# Substitutions in a minibinder against the R-phycoerythrin beta chain

The binder covered a broad, mostly helical surface of the R-phycoerythrin beta chain, a subunit of an algal light-harvesting protein. This surface extended from the target's N-terminus across several helices, mixing aliphatic and aromatic side chains with charged ones. The starting binder had 63 residues in three helices.

Target sequence: MLDAFSRVISNADAKAAYVGGSDLQALRTFISDGNKRLDAVNYIVSNSSCIVSDAISGMICENPGLITPGGNCYTNRRMAACLRDGEIILRYISYALLAGDSSVLEDRCLNGLKETYIALGVPTNSTVRAVSIMKAAVGAFISNTASQRKGEVIEGDCSALAAEIASYCDRISAAVS

Starting binder sequence: NADERADALIEAFEDIPLSDFSPKERRIFRFLTYIYYKFPDRPLSDEEIRRLAQEFIEIADDN

The predicted pose of the binder on its target:
């Protein structure tokens, strides 16, 4: 299942039913949030390097051993891998957000991630902290975009979109814990 | 226009992970992005939503 439309339509097909009732309302809600969703995706795509750099810096600030000999970000090669992993994770958050469904994140990014990190000796608590910082940055954008973009207001309740983004970040944290 | 912005966003994703998506999955992402641009500012009628669901079925089930 790739996306929110496929999920709703597959559900109606399983019931041999015309799309109606709660399925119709689910699609209406999904479409009506589309501009907020796209703004969040554009923010992530446009700012990915800054978001990741800030998250990795915050992670290192809390665990400086990461950049000492033997640390997971010690050496130019390992630092580049840390930054690349952060960008990959953030990109799959943006795909899940664009799709309105976590399965692209689960199936293509998170599958096997914990096993890989255990094998490489990646400290999972540091990874969870970096994800928490990325979660806060994207959440702050959702909360503050209207005021920062002058005359562009994300109208209505953004709590559902914020909860959706938070759930994707929480799935990443769970996958590496 | 909205279609051009949607295509530009999808192309921005193509450099790395989006290349792993099938042509069908890319059509689905294009459809979703088009909807987000085209219908951001007004409530849709039940009939409009059903028509969009039918368009999606045709895109998703096309060979």
């Amino acid at each position: 299942m790739l996306d929110a439309f496929s999920r709703v339509i597959s559900n109606a097909d399983a019931k041999a039913a015309y799309v109606g009732g709660s399925d119709l309302q689910a699609l209406r809600t999904f479409i009506s949030d589309g501009n907020k969703r796209l703004d969040a995706v554009n923010y992530i795509v446009s700012n990915s390097s800054c978001i990741v750099s800030d998250a990795i810096s915050g992670m290192i600030c809390e665990n400086p051993g990461l950049i000492t000999p033997g640390g997971n970000c010690y050496t130019n090669r390992r630092m580049a891998a840390c930054l690349r992993d952060g960008e990959i994770i953030l990109r799959y958050i943006s795909y899940a957000l664009l799709a309105g469904d976590s399965s692209v994140l689960e199936d293509r990014c998170l599958n096997g991630l914990k096993e890989t990190y255990i094998a490489l000796g990646v400290p999972t608590n540091s990874t969870v902290r970096a994800v928490s910082i990325m979660k806060a940055a994207v959440g702050a954008f959702i909360s503050n975009t209207a005021s920062q973009r002058k005359g562009e207001v994300i109208e209505g309740d953004c709590s559902a979109l914020a909860a959706e983004i938070a759930s994707y970040c929480d799935r990443i944290s769970a996958a590496v814990s | 226009n909205a279609d051009e912005r949607a295509d530009a966003l999808i192309e921005a994703f193509e450099d790395i992970p989006l290349s792993d998506f099938s042509p069908k999955e890319r059509r689905i992402f294009r459809f979703l992005t088009y909807i987000y641009y085209k219908f951001p500012d007004r409530p849709l009628s039940d009939e409009e939503i059903r028509r969009l669901a039918q368009e999606f079925i045709e895109i998703a089930d096309d060979n």

All structures and effects described here were predicted by a structural model and, although plausible, have not been verified experimentally. Each candidate was compared with its parent sequence, the best design up to that point.

## I57R

Binder Ile57, in helix 3, rested against target Ile9. Our model estimated that I57R left binding essentially unchanged, and it was not retained. Arg57 kept the contact and added a salt bridge to target Asp13, perhaps too exposed to water to bring a net gain.

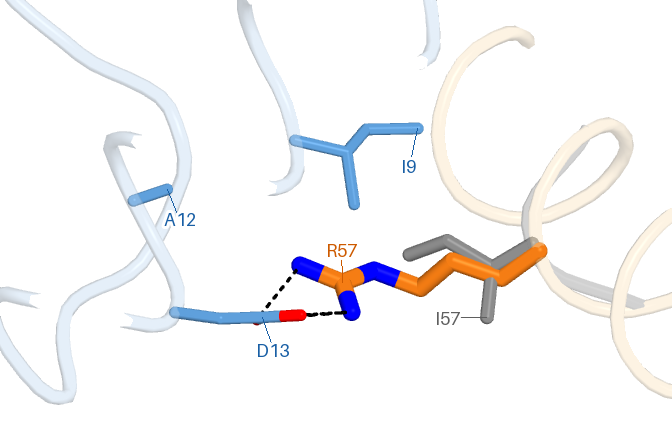
I57R near target Ile9 and Asp13, with the old side chain in gray, the new one in orange and target residues in blue. Throughout, dashed lines are the polar contacts of just the one model drawn; the text goes by what most predictions agree on, which may be fewer bonds.

## F13N, P40L, F56M and I57M

Binder Phe13, in helix 1, contacted target Val41, Val45, Ser94, Tyr95 and Leu98, while loop residue Pro40 met target Asn35. In helix 3, Phe56 covered target Asp3, Phe5, Ser6 and Ile9, sharing the last with Ile57. In this model, the four substitutions appeared to weaken binding, so the parent sequence stood. The candidate could not be placed reliably on the target. Removing two aromatic rings was a plausible cause, although no single substitution could be blamed.

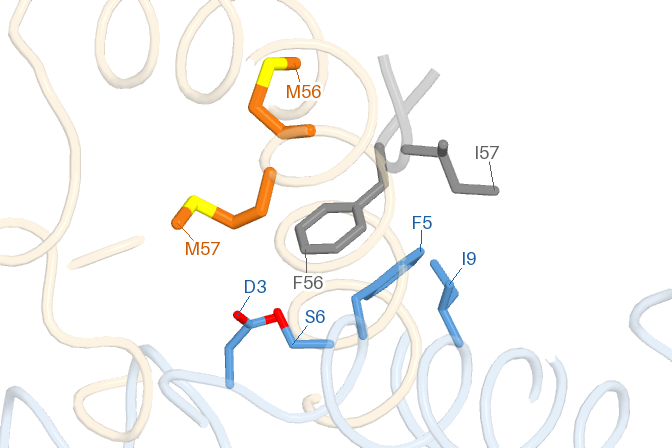
F56M and I57M, superimposed on the parent's pose, near target Asp3, Phe5, Ser6 and Ile9.

## S19G and F56Y

Binder Ser19, in the first loop, had no persistent partner, whereas Phe56 lay against target Asp3, Phe5, Ser6 and Ile9. The variant was predicted to bind better and became the parent sequence. Gly19 remained unengaged, while Tyr56 preserved the ring's contacts and hydrogen-bonded to target Asp3. Adding a polar interaction without sacrificing packing probably helped, though the glycine may also have contributed.

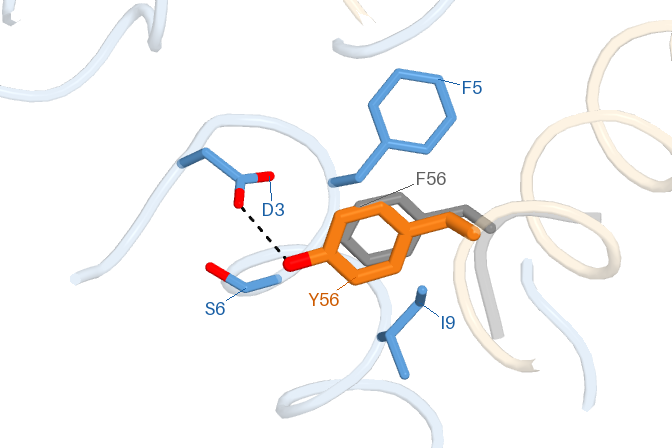
F56Y beside target Asp3, Phe5, Ser6 and Ile9.

## F21I, E25K, I28K and F39V

Binder loop residue Phe21 contacted target Tyr95, Val104 and Arg108. In helix 2, Glu25 formed a salt bridge with target Arg108, Glu25 and Ile28 touched target Met1, and Phe39 grazed target Ile31. This candidate fell far short of the parent sequence in predicted binding and was discarded. No dependable binding geometry emerged. Charge reversal beside target Arg108 may have turned attraction into repulsion, but that effect was not isolated.

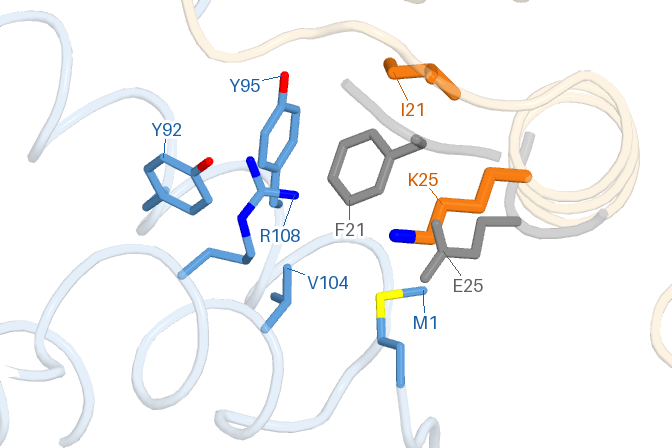
F21I and E25K with target Met1, Tyr95, Val104 and Arg108.

## L44Y and I57V

Binder Leu44, in the second loop, touched target Ile31 and hydrogen-bonded through its backbone to target Arg28; Ile57 met target Ile9. Our model estimated that the pair greatly diminished binding, and it was rejected. The binder's placement became uncertain. Tyrosine may have been too bulky for the loop site, or the shorter valine may have weakened packing.

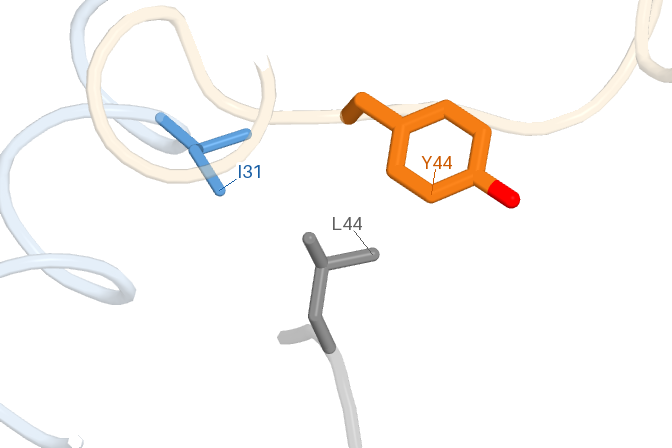
L44Y, superimposed on the parent's pose, beside target Ile31.

## F29N and Y56T

Binder Phe29, in helix 2, lay against target Met1, Leu98 and Ala99, while Tyr56 engaged target Asp3, Phe5, Ser6 and Ile9. In this model, the substitutions left the binder far worse at binding, and neither was kept. The complex could not be modelled with confidence. Small polar side chains probably could not replace the nonpolar surface of the two rings.

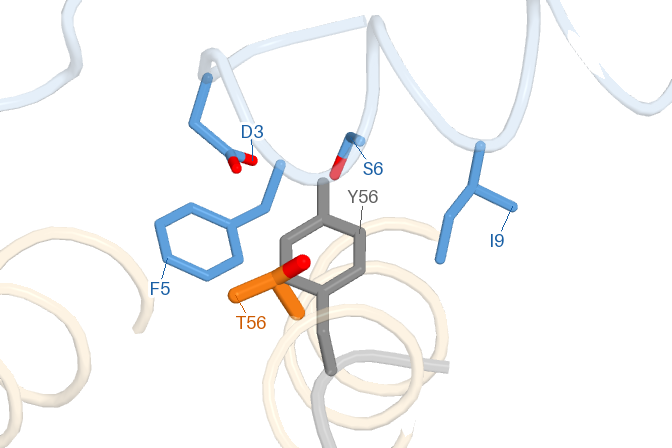
Y56T with target Asp3, Phe5, Ser6 and Ile9.

## L18F

Binder Leu18, in the first loop, only brushed target Tyr95. The L18F variant brought no clear predicted gain or loss and was set aside. Phe18 found no steady partner, suggesting that extra hydrophobic bulk here had little to rest against.

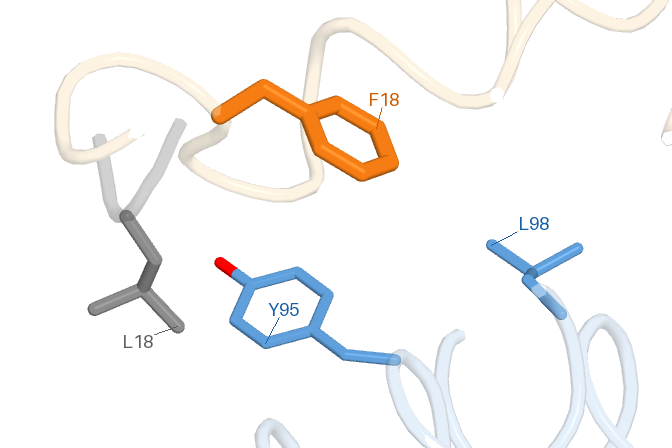
L18F near target Tyr95 and Leu98, with the parent binder superimposed on the new pose.

## F13I and Y36L

Binder Phe13 contacted target Val41, Val45, Ser94, Tyr95 and Leu98. Tyr36, in helix 2, touched target Phe30, Gly34, Arg37, Leu38 and Leu98, hydrogen-bonding to the backbone of the last. The candidate outperformed the parent sequence in computed binding and replaced it.

Ile13 met target Val45, Arg91 and Tyr95, and its backbone hydrogen-bonded to that arginine. Leu36 retained target Phe30, Gly34 and Leu38 but lacked the tyrosine's hydrogen bond. Smaller hydrophobic side chains may have let the helices settle more comfortably, although their separate contributions were unknown.

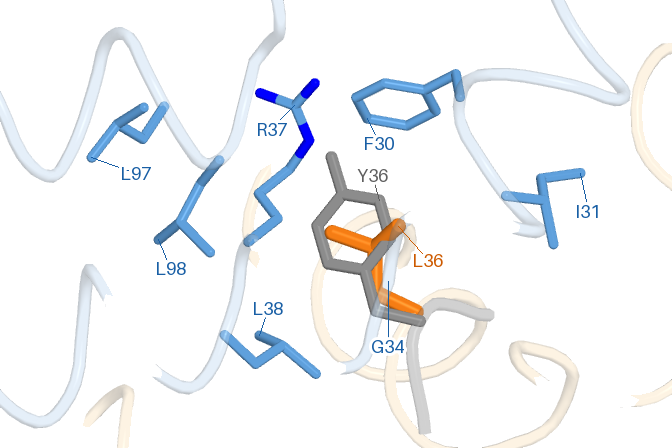
Y36L among target Phe30, Gly34, Arg37, Leu38 and Leu98.

## L32I

Binder Leu32, in helix 2, sat against target Asp3 and Phe5. Our model estimated that L32I did not appreciably change binding, so leucine stayed. Ile32 kept both contacts and also reached target Phe30, suggesting that either isomer filled the site adequately.

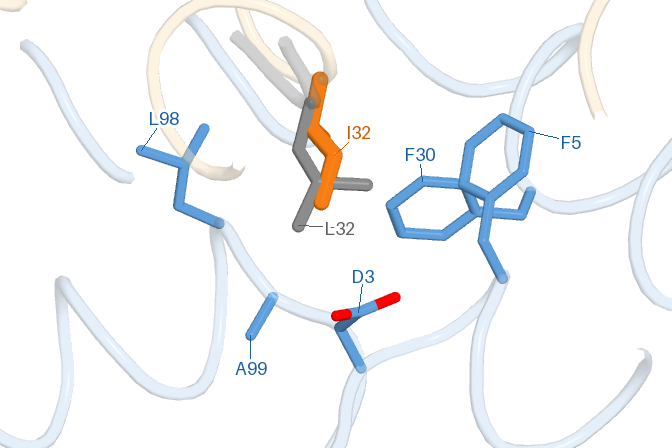
L32I with target Asp3, Phe5 and Phe30.

## R50P

Binder Arg50, in helix 3, hydrogen-bonded to the backbone of target Val19 and leaned on target Leu24. In this model, R50P appeared to impair binding and was not adopted. Pro50 made no lasting contact, and binder Asp46 also lost touch with target Leu24. Besides removing the hydrogen bond, proline may have strained the helix.

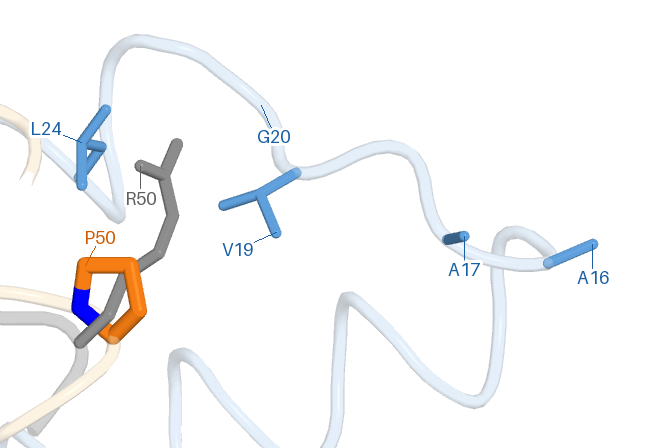
R50P near target Val19, Gly20 and Leu24.

## P17A, F21L, P40R and L44I

All four positions lay in binder loops. Pro17 had no steady partner, Phe21 contacted target Tyr95, Val104 and Arg108, Pro40 touched target Asn35, and Leu44 engaged target Arg28 and Ile31. The variant was predicted to bind better, and all four substitutions were carried forward.

Ala17 met target Glu87 and Ile88 and made a backbone hydrogen bond to target Arg91. Arg40 hydrogen-bonded to target Asn35 through both backbone and side chain. Leu21 kept only target Tyr95, and Ile44 preserved its predecessor's interactions. Replacing the prolines may have freed the loops to form hydrogen bonds, though the gain could be assigned only to the set.

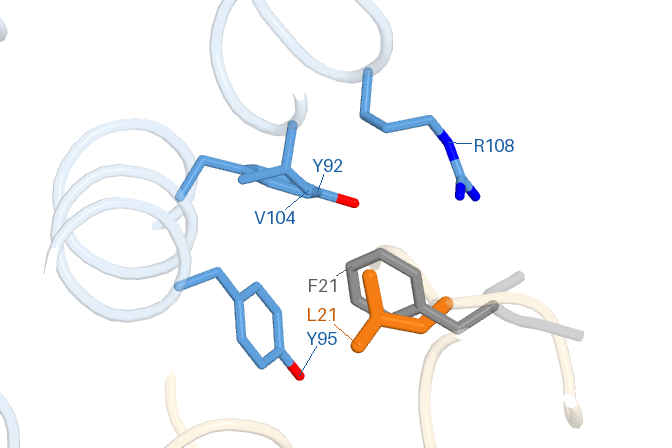
F21L with target Tyr92, Tyr95, Val104 and Arg108.

## I13W

Binder Ile13 now nestled among target Val41, Val45, Arg91, Ser94 and Tyr95. The candidate carrying I13W greatly underperformed the parent sequence in predicted binding and was dropped. Trp13 held no stable contact, and binder Leu9 and Ala12 separated from target Val45. Although phenylalanine had fitted here earlier, the larger indole probably displaced helix 1.

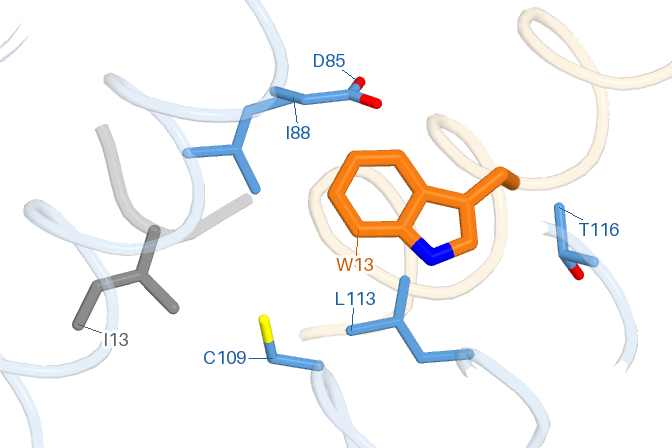
I13W with target Asp85, Ile88, Cys109 and Leu113, the parent binder superimposed on the new pose.

## E14Y and F29Y

Binder Glu14, in helix 1, made a backbone hydrogen bond to target Arg91, and Phe29 contacted target Met1, Tyr95, Leu98, Ala99 and Val104. Our model estimated that the pair diminished binding, so the parent sequence was retained. Tyr14 merely grazed target Tyr95, and Tyr29 lost target Val104. Either removing an acid near target Arg91 or putting a hydroxyl in a largely nonpolar site could have been responsible.

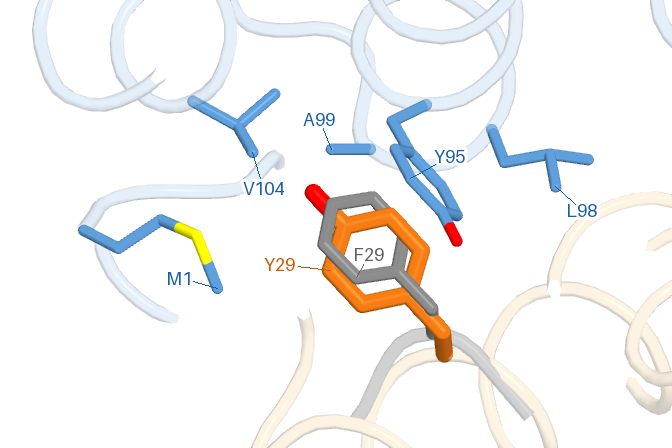
F29Y among target Met1, Tyr95, Leu98, Ala99 and Val104.

## L32S and Y56G

Binder Leu32 and Tyr56 both covered target Asp3 and Phe5, with the tyrosine extending to target Ser6 and Ile9. In this model, the substitutions left binding much weaker, and they were rejected. Ser32 and Gly56 made only glancing contacts, and the hydrogen bond to target Asp3 disappeared. Shortening both side chains probably left target Phe5 poorly buried.

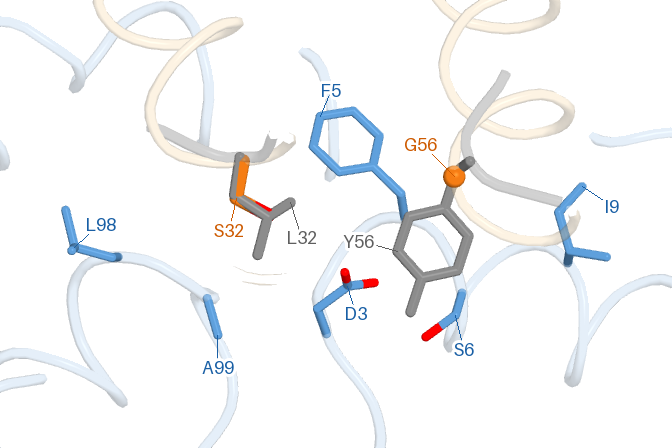
L32S and Y56G with target Asp3, Phe5, Ser6 and Ile9.

## L18P

Binder Leu18 now lightly touched target Ile88 and Arg91. The L18P variant was expected to bind better and became the parent sequence. Pro18 was equally peripheral, but hydrogen bonds appeared between binder Glu14 and target Tyr95, and between binder Asp20 and target Tyr92. Proline may have shaped the loop to position its neighbors, which the added bulk of phenylalanine had apparently not achieved.

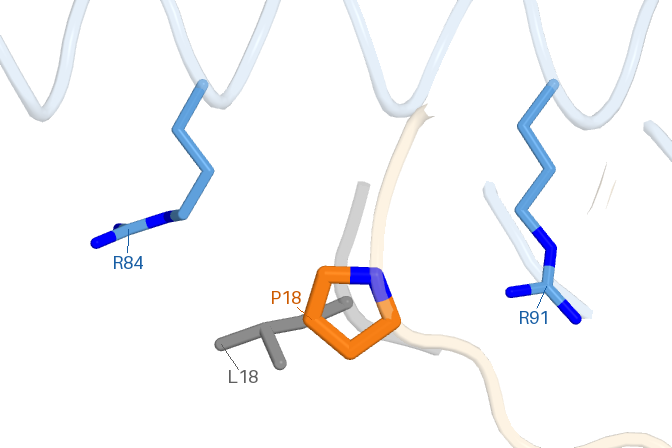
L18P near target Arg84 and Arg91.

## A17H and P18E

Binder Ala17 contacted target Glu87, Ile88 and Arg91, while Pro18 skimmed the latter two. The candidate underperformed the parent sequence in modelled binding and was not kept. His17 touched target Arg84 and Ile88 and retained the backbone hydrogen bond to target Arg91. However, both hydrogen bonds gained with Pro18 vanished, as did a salt bridge from binder Asp20 to target Arg108. This was consistent with a less organized loop, though histidine's bulk may also have mattered.

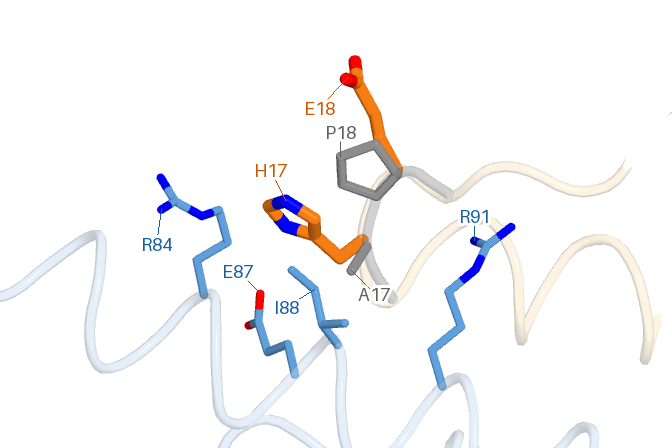
A17H and P18E with target Arg84, Glu87, Ile88 and Arg91.

## The combined substitutions

The best design carried F13I, P17A, L18P, S19G, F21L, Y36L, P40R, L44I and F56Y. It was predicted to bind far better than the starting design, with a confidently modelled interface.

Final binder sequence: NADERADALIEAIEDIAPGDLSPKERRIFRFLTYILYKFRDRPISDEEIRRLAQEYIEIADDN

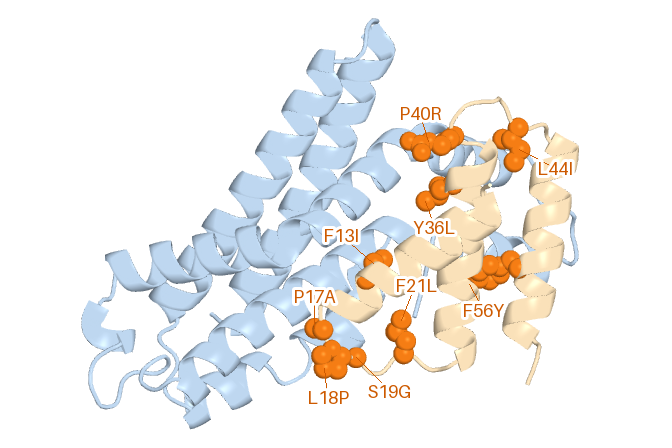
The final complex, with the target in pale blue, the binder in pale orange and side chains differing from the start as orange spheres.

The predictions favored a hydrophobic binder face with carefully sized side chains: Ile13 against target Val41, Val45 and Tyr95, Leu36 against target Phe30 and Leu38, and leucine or isoleucine at positions 32 and 44. Aromatic rings suited binder position 29, as phenylalanine, and position 56, where tyrosine both covered target Phe5 and hydrogen-bonded to target Asp3.

Around this face, they favored binder Ala17 and Pro18 in the first loop, together with complementary polar partners. In the final model, binder Glu14 paired with target Arg91, Asp20 and Glu25 with target Arg108, and Asp46 with target Arg28. Binder Arg40 engaged target Asn35 and Asp39, and Arg50 reached the backbone of target Val19.

The predictions argued most directly against tryptophan at binder position 13 and proline at 50. Combined substitutions also cautioned against small or polar replacements at 29, 32 and 56, tyrosine at 44, and positive charge facing target Arg108. Extra contacts alone, as at positions 32 and 57, did not ensure better predicted binding.